Mutating an antibody Fv against the repressor YvoA

The target was the Streptomyces HTH-type transcriptional repressor YvoA: MAAESNSSPIDPSKIAYVYMQVADHIAARIASGDLRPGARLPGERDLGTEYGVAYLTARRAIRELRERGLVVTLPAKGTFVAYPPEPEAGSTPEQ

The starting binder was an antibody Fv: VH: EVQLVQSGAEVKKPGSSVKVSCKASGGTFRYSYYSWVRQAPGQGLEWMGVILPIFGLTDYAQKFQGRVTITADESTSTAYMELSSLRSEDTAVYYCARSSTGLGYEIFDYWGQGTLVTVSS VL: NFMLTQPHSVSESPGKTVTISCTRSSGDIEIPKVQWYQQRPGSAPTTVIYRNDKRLSGVPDRFSGSIDSSSNSASLTISGLKTEDEADYYCQSEDEDTKDLVFGGGTKLTVL

Predicted structure:
Amino acid sequence: MAAESNSSPIDPSKIAYVYMQVADHIAARIASGDLRPGARLPGERDLGTEYGVAYLTARRAIRELRERGLVVTLPAKGTFVAYPPEPEAGSTPEQ
Amino acid sequence: EVQLVQSGAEVKKPGSSVKVSCKASGGTFRYSYYSWVRQAPGQGLEWMGVILPIFGLTDYAQKFQGRVTITADESTSTAYMELSSLRSEDTAVYYCARSSTGLGYEIFDYWGQGTLVTVSS
Amino acid sequence: NFMLTQPHSVSESPGKTVTISCTRSSGDIEIPKVQWYQQRPGSAPTTVIYRNDKRLSGVPDRFSGSIDSSSNSASLTISGLKTEDEADYYCQSEDEDTKDLVFGGGTKLTVL
């Protein structure tokens, strides 16, 4: 419900700003310890309700968090806060 | 360096079950995803399901729901895939594949060598 | 579920450039990102590209990936083709609803 409405409702760039804000807010809760490693996040629809966004926006926010390595997702089981990688294990592949 | 070593080839009869193992070394087993992907002769790749050992949780592709069971044993760093009610169309090479939680379950960074399972009457 | 459609085969001469397409039948190609796998005959697959355009460690920089939103497709491009690039190539993405991982049908690359 932005003031600007001439953008396509399917345009990912418009959705990108909102989903990034949701992702950043959740990331801050993880960083502060409000969400501990292993904690389960609400599902996409419940997160959408919590943040006042469409469930697809919440889904995109969760995908952003997955790409940052802050959460892990199991198909059809949910999303959980990741454990910090141990020093010899958790390395990401080089880019 | 991560290595995934799978159990040897098997020949099974229709109606039976097969359990394939995938032993991981060189990484942290409990913090990685382990998927199973199969490939029928001359065909493409087909994802079957995944386990994340740290949470003890599994999920399965819709096609295999009810016939596949994926488990893990942290003490041996070994993932298992069991496929039941085997039919001739289950003849395939079965691969295990690892994904780091830093990348996501959809990105396989290491693959096992594959296990041929032949189902013949 | 959606489908990922690849050409059955492509061929090109050593030293040239080939592009392998991967078209997503439904959903947005840009959102669940695309991976690419190489499988040489008789071998396990290996990962060459992840998240559309990133190379896994050890993959030569002559392999590159890209996305085209207008055709809802991804592409794997291999420049400076070598005979060792002769393999099957699979694209892969995620179903946003079921979270199933879906592979393309595969493309056989012949280097002539």

Residues are numbered sequentially along each chain, and those marked heavy or light belong to the antibody. All structures and changes in binding were computed, not measured.

The site had two chemically distinct parts. A target helix presented Arg59, Arg60, Arg63, Arg66 and Glu67, mainly to the light chain and CDR-H3. Beside it, strands and loops offered the heavy chain a largely nonpolar surface formed by target Val72, Leu74, Pro75, Phe80 and Tyr83. Each variant was compared with its parent sequence, the best design up to that point.

The heavy Y105R form was predicted to grip the target far less tightly. Heavy Tyr105, in CDR-H3, had rested against target Pro75, and with arginine there the complex could not be modelled reliably. Aromatic rings stack well on proline, so a flexible, charged side chain was probably a poor substitute.

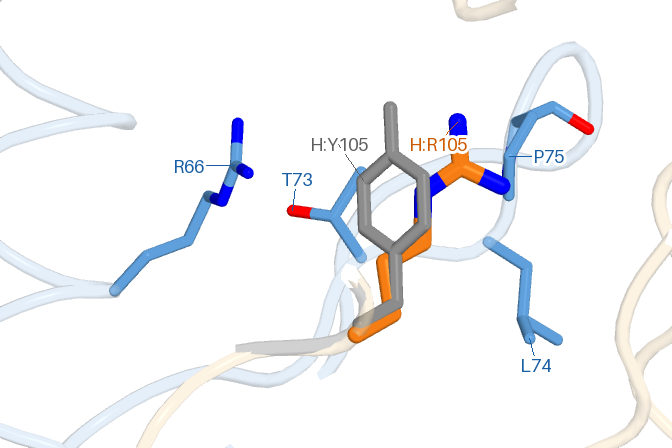
Heavy Y105R is laid onto the parent pose near target Arg66, Thr73, Leu74 and Pro75, with the old side chain gray, the new one orange and target residues blue. In every panel, a dashed line is a polar contact in that particular model; the text goes by what most predictions agree on, which may be fewer bonds.

For the light D97W variant, predicted affinity fell. Light Asp97, in CDR-L3, had formed a salt bridge with target Arg59. No dependable structure emerged for the variant, but a bulky, neutral indole could not have supplied that charge pairing.

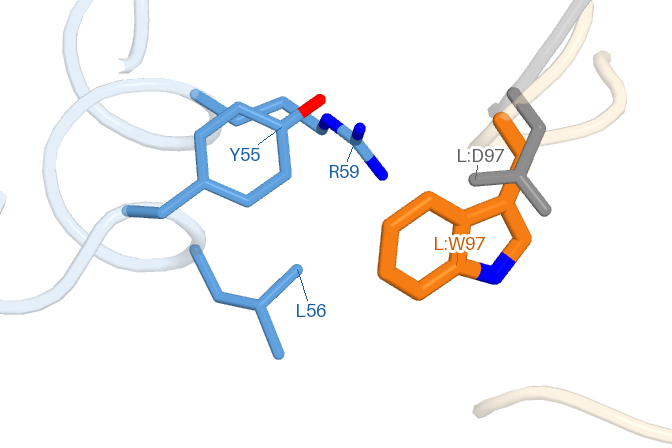
Light D97W is shown with target Tyr55, Leu56 and Arg59.

With heavy E106Q introduced, computed affinity fell sharply. Heavy Glu106, in CDR-H3, had made a salt bridge with target Arg66, and the variant's placement was uncertain. Glutamine keeps nearly the shape of glutamate, which pointed to the lost negative charge as the cause.

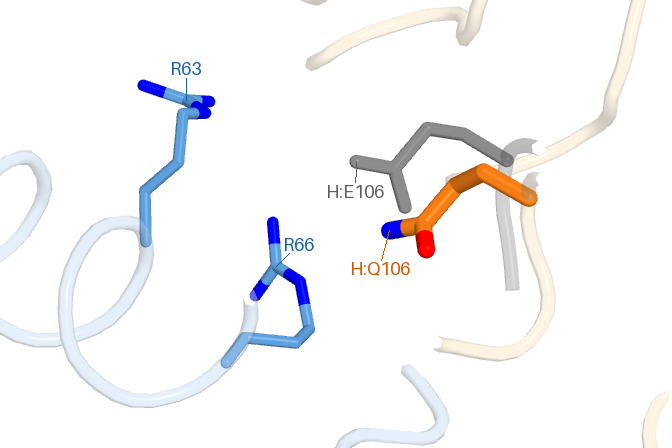
Heavy E106Q is shown with target Arg63 and Arg66.

The predicted effect of heavy D59E with light I31T was detrimental. Heavy Asp59, in CDR-H2, had fitted against target Pro75 and Ala76 and hydrogen-bonded to the latter's backbone, while light Ile31, in CDR-L1, had leaned on target Arg60. A longer acid might have misplaced the hydrogen bond, and threonine offered less nonpolar surface. The variant gave no trustworthy structure, and neither mutation could be blamed alone.

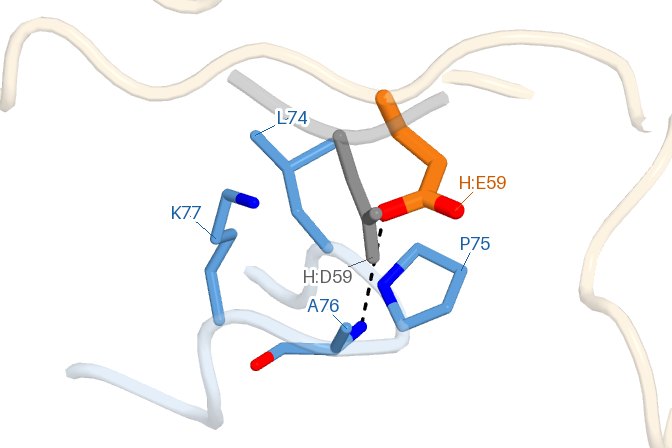
Heavy D59E is shown with target Leu74, Pro75, Ala76 and Lys77.

Predicted affinity for the variant combining heavy F55L and light E96D went up. Heavy Phe55, in CDR-H2, had contacted target Gly38, Val72, Phe80 and Tyr83, of which leucine kept only Phe80. In CDR-L3, light Asp96 retained the backbone hydrogen bond to target Arg59 and added salt bridges with target Arg59 and Arg63. The binder also shifted, bringing heavy Thr28 against target Glu86. The shorter acid may have fitted the arginines better, although the two contributions were not separated. Both mutations entered the parent sequence.

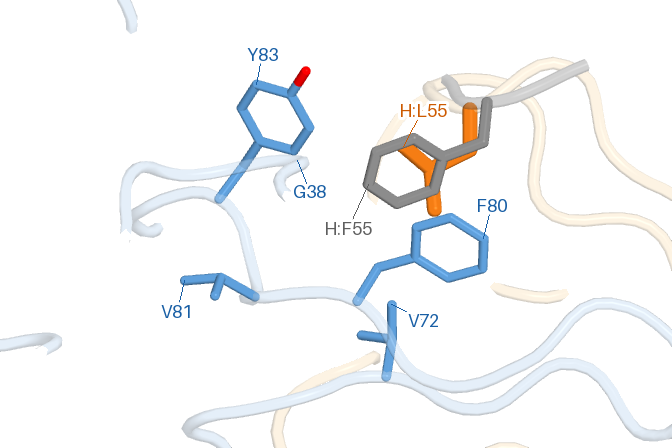
Heavy F55L is shown with target Gly38, Val72, Phe80, Val81 and Tyr83.

The heavy E106W form was expected to hold the target far less tightly. The mutation removed the carboxylate paired with target Arg66, and no reliable binding arrangement was found. Since a large aromatic residue and a close neutral analogue had both fared badly, charge again seemed the likely requirement.

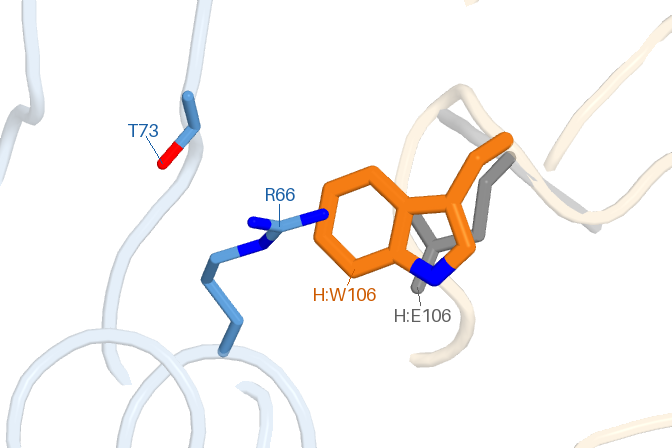
Heavy E106W is laid onto the parent pose near target Arg66 and Thr73.

For the heavy Y105W variant, modelled affinity dropped steeply. The tyrosine had lain against target Pro75, whereas the tryptophan variant could not be positioned with confidence. Aromatic character alone was apparently insufficient, and the size of tyrosine or its hydroxyl group may have mattered.

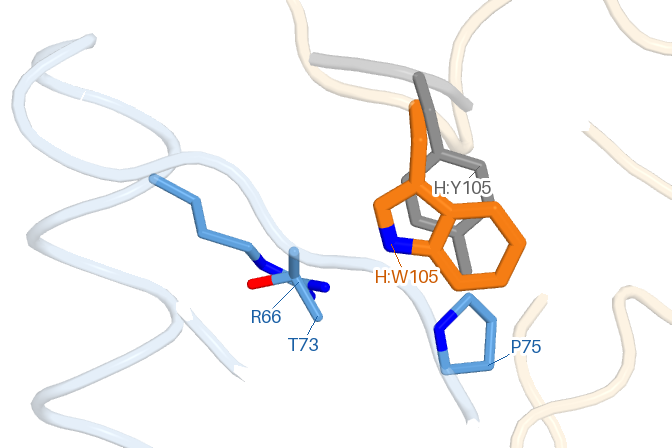
Heavy Y105W is shown with target Arg66, Thr73 and Pro75.

With heavy E106Q introduced into the updated parent sequence, predicted affinity again fell sharply, and the complex was again poorly defined. The salt bridges gained at light Asp96 evidently did not make the one between heavy Glu106 and target Arg66 dispensable.

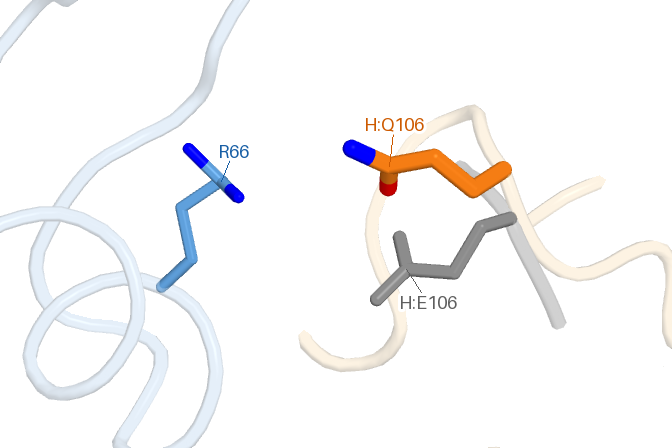
Heavy E106Q is shown with target Arg66.

The computed effect of heavy L55I with heavy L103D was unfavorable. Heavy Ile55 reached target Leu74 and Tyr83 as well as Phe80, and the binder shifted. In CDR-H3, heavy Leu103 had only grazed target Arg66, and the aspartate made no consistent contact. An acid near an arginine thus did not guarantee a salt bridge. The contacts did not clearly explain the decline.

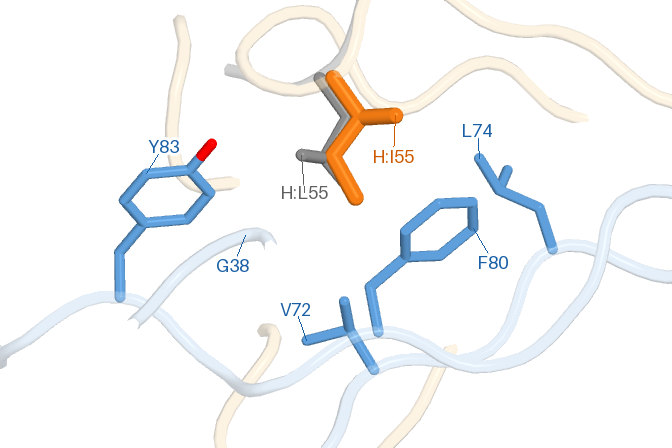
Heavy L55I is shown with target Gly38, Val72, Leu74, Phe80 and Tyr83.

Predicted affinity for the heavy I54V variant stayed about the same. Both side chains at this CDR-H2 position lay against target Tyr83, suggesting that the extra carbon of isoleucine contributed little. The parent sequence kept isoleucine.

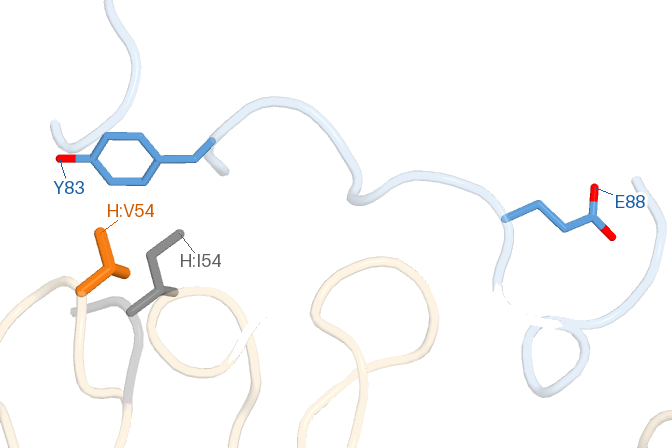
Heavy I54V is shown with target Tyr83 and Glu88.

The form carrying light P32R and light E94G was predicted to bind far less tightly. Light Pro32, in CDR-L1, had touched target Arg63, and light Glu94, in CDR-L3, had formed salt bridges with target Arg63 and Arg66. The variant yielded no reliable complex. Adding a positive charge and removing a negative one beside these arginines was probably unfavorable, though either mutation might also have altered its loop's shape.

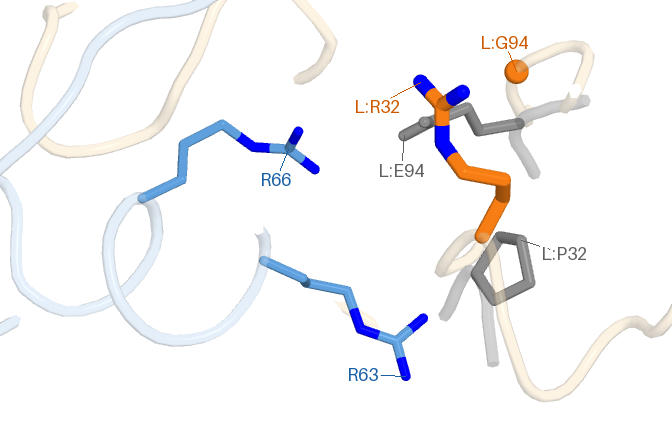
Light P32R and light E94G are shown with target Arg63 and Arg66.

For the heavy Y31N variant, predicted affinity rose greatly. Heavy Tyr31, in CDR-H1, had rested on target Tyr83 and Glu86. Asparagine instead hydrogen-bonded to the backbone of target Tyr83 and Pro84. A short amide can pair with the exposed peptide groups of a loop, and this plausibly suited the site better than a bulky ring. The mutation was carried forward.

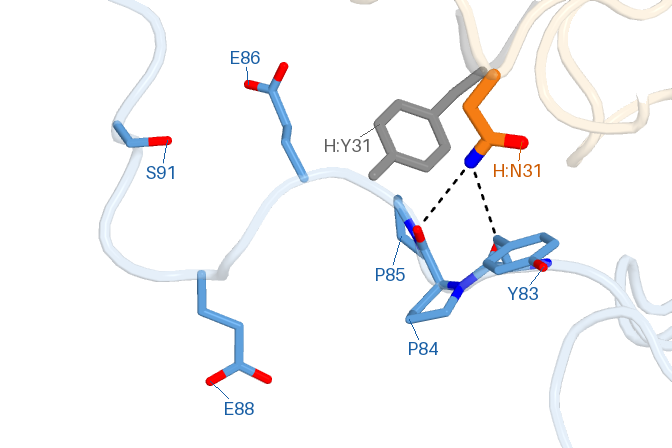
Heavy Y31N is shown with target Tyr83, Pro84, Pro85, Glu86 and Glu88.

With heavy G102L introduced, computed affinity rose. Heavy Gly102, in CDR-H3, had made only marginal contact with target Arg66, Glu67 and Gly69. Leucine reached target Pro85, and heavy Asp59 gained a hydrogen bond to the backbone of target Lys77. Covering the nonpolar proline ring was a likely source of the gain, and leucine joined the parent sequence.

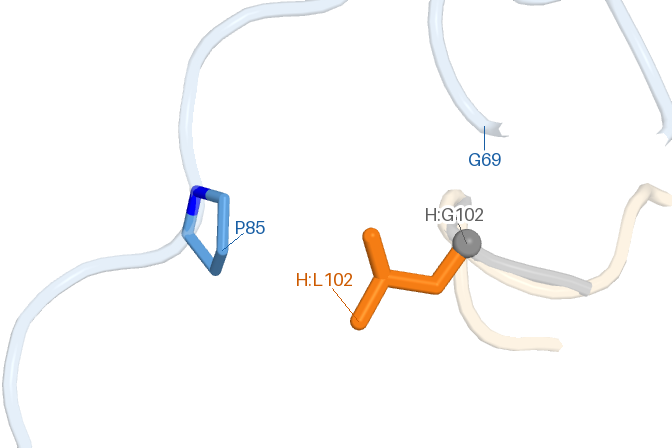
Heavy G102L is shown with target Gly69 and Pro85.

The predicted effect of heavy T28K with heavy L55Y was strongly detrimental. In CDR-H1, heavy Thr28 had by then only brushed target Glu86, whereas lysine lay against it and formed a salt bridge with target Glu88. Heavy Tyr55 kept the contact with target Phe80, added Gly38, Val72 and Tyr83, and hydrogen-bonded to the backbone of target Val81. Elsewhere, however, heavy Asp59 lost its hydrogen bond to target Lys77, and light Lys99 lost a salt bridge with target Glu44 and approached the like charge of target Arg66. These distant costs may have outweighed the local gains.

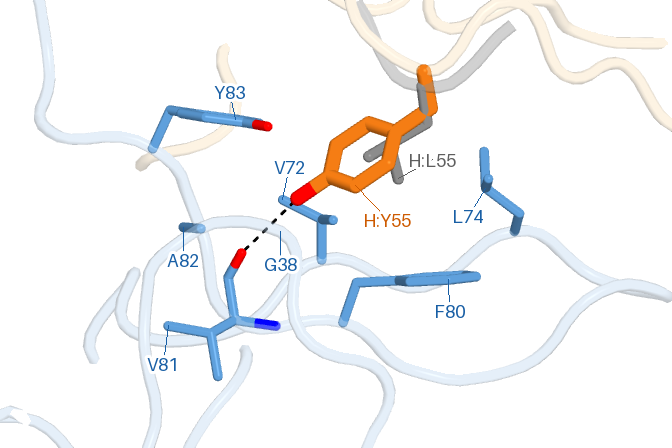
Heavy L55Y is shown with target Gly38, Val72, Phe80, Val81 and Tyr83.

Predicted affinity for the variant combining heavy T58A and light S57R went up. Heavy residue 58, in CDR-H2, hydrogen-bonded to target Lys77 through its own backbone both before and after mutation. Light residue 57, in CDR-L2, made no lasting target contact as either serine or arginine. The contacts therefore left the gain unexplained. Both mutations were retained.

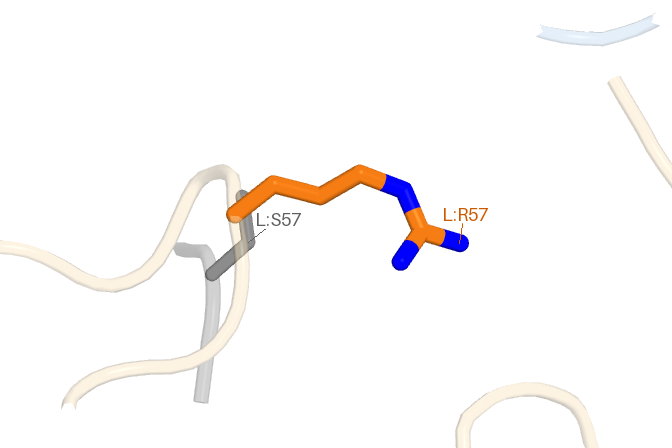
Light S57R is shown, with no target residue near enough to be drawn.

The best design carried heavy Y31N, F55L, T58A and G102L with light S57R and E96D. Its interface was modelled with confidence, and its predicted binding was far better than that of the starting Fv.

Its sequence was: VH: EVQLVQSGAEVKKPGSSVKVSCKASGGTFRNSYYSWVRQAPGQGLEWMGVILPILGLADYAQKFQGRVTITADESTSTAYMELSSLRSEDTAVYYCARSSTLLGYEIFDYWGQGTLVTVSS VL: NFMLTQPHSVSESPGKTVTISCTRSSGDIEIPKVQWYQQRPGSAPTTVIYRNDKRLRGVPDRFSGSIDSSSNSASLTISGLKTEDEADYYCQSEDDDTKDLVFGGGTKLTVL

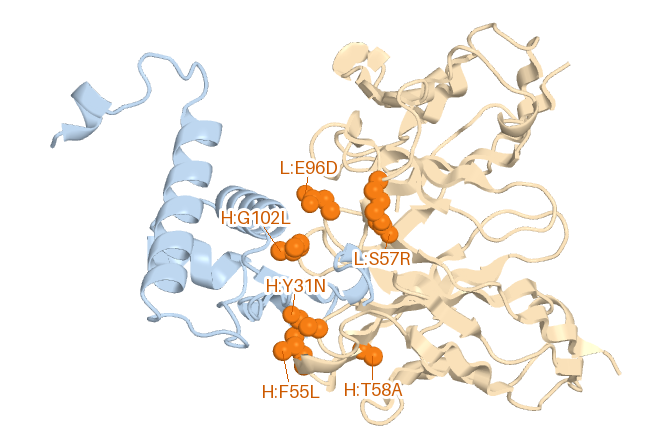
The final complex is shown with the target pale blue, the binder pale orange and the mutated side chains as orange spheres.

Against the target helix, the predictions favored acidic side chains: heavy Glu106 for target Arg66, light Glu94 for target Arg63 and Arg66, light Asp96 for target Arg59 and Arg63, and light Asp97 for target Arg59. Light Lys33 supplied the opposite charge for target Glu67.

On the strands and loops, they favored closely fitted nonpolar contacts, with heavy Tyr105 on target Pro75, heavy Leu102 on target Pro85, and aliphatic residues at heavy 52, 54, 55 and 57 over target Val72, Leu74, Phe80 and Tyr83. Heavy Tyr33 and heavy Asp59 added hydrogen bonds to the target backbone. Asparagine was much preferred to tyrosine at heavy 31, although its hydrogen bonds were not among the final model's contacts.

The predictions argued against removing the acids facing the arginines, and against arginine or tryptophan at heavy 105. They also advised caution in seeking contact for its own sake, since isoleucine and tyrosine at heavy 55, each tried with a second mutation, touched more of the target than leucine did, in variants expected to bind less well.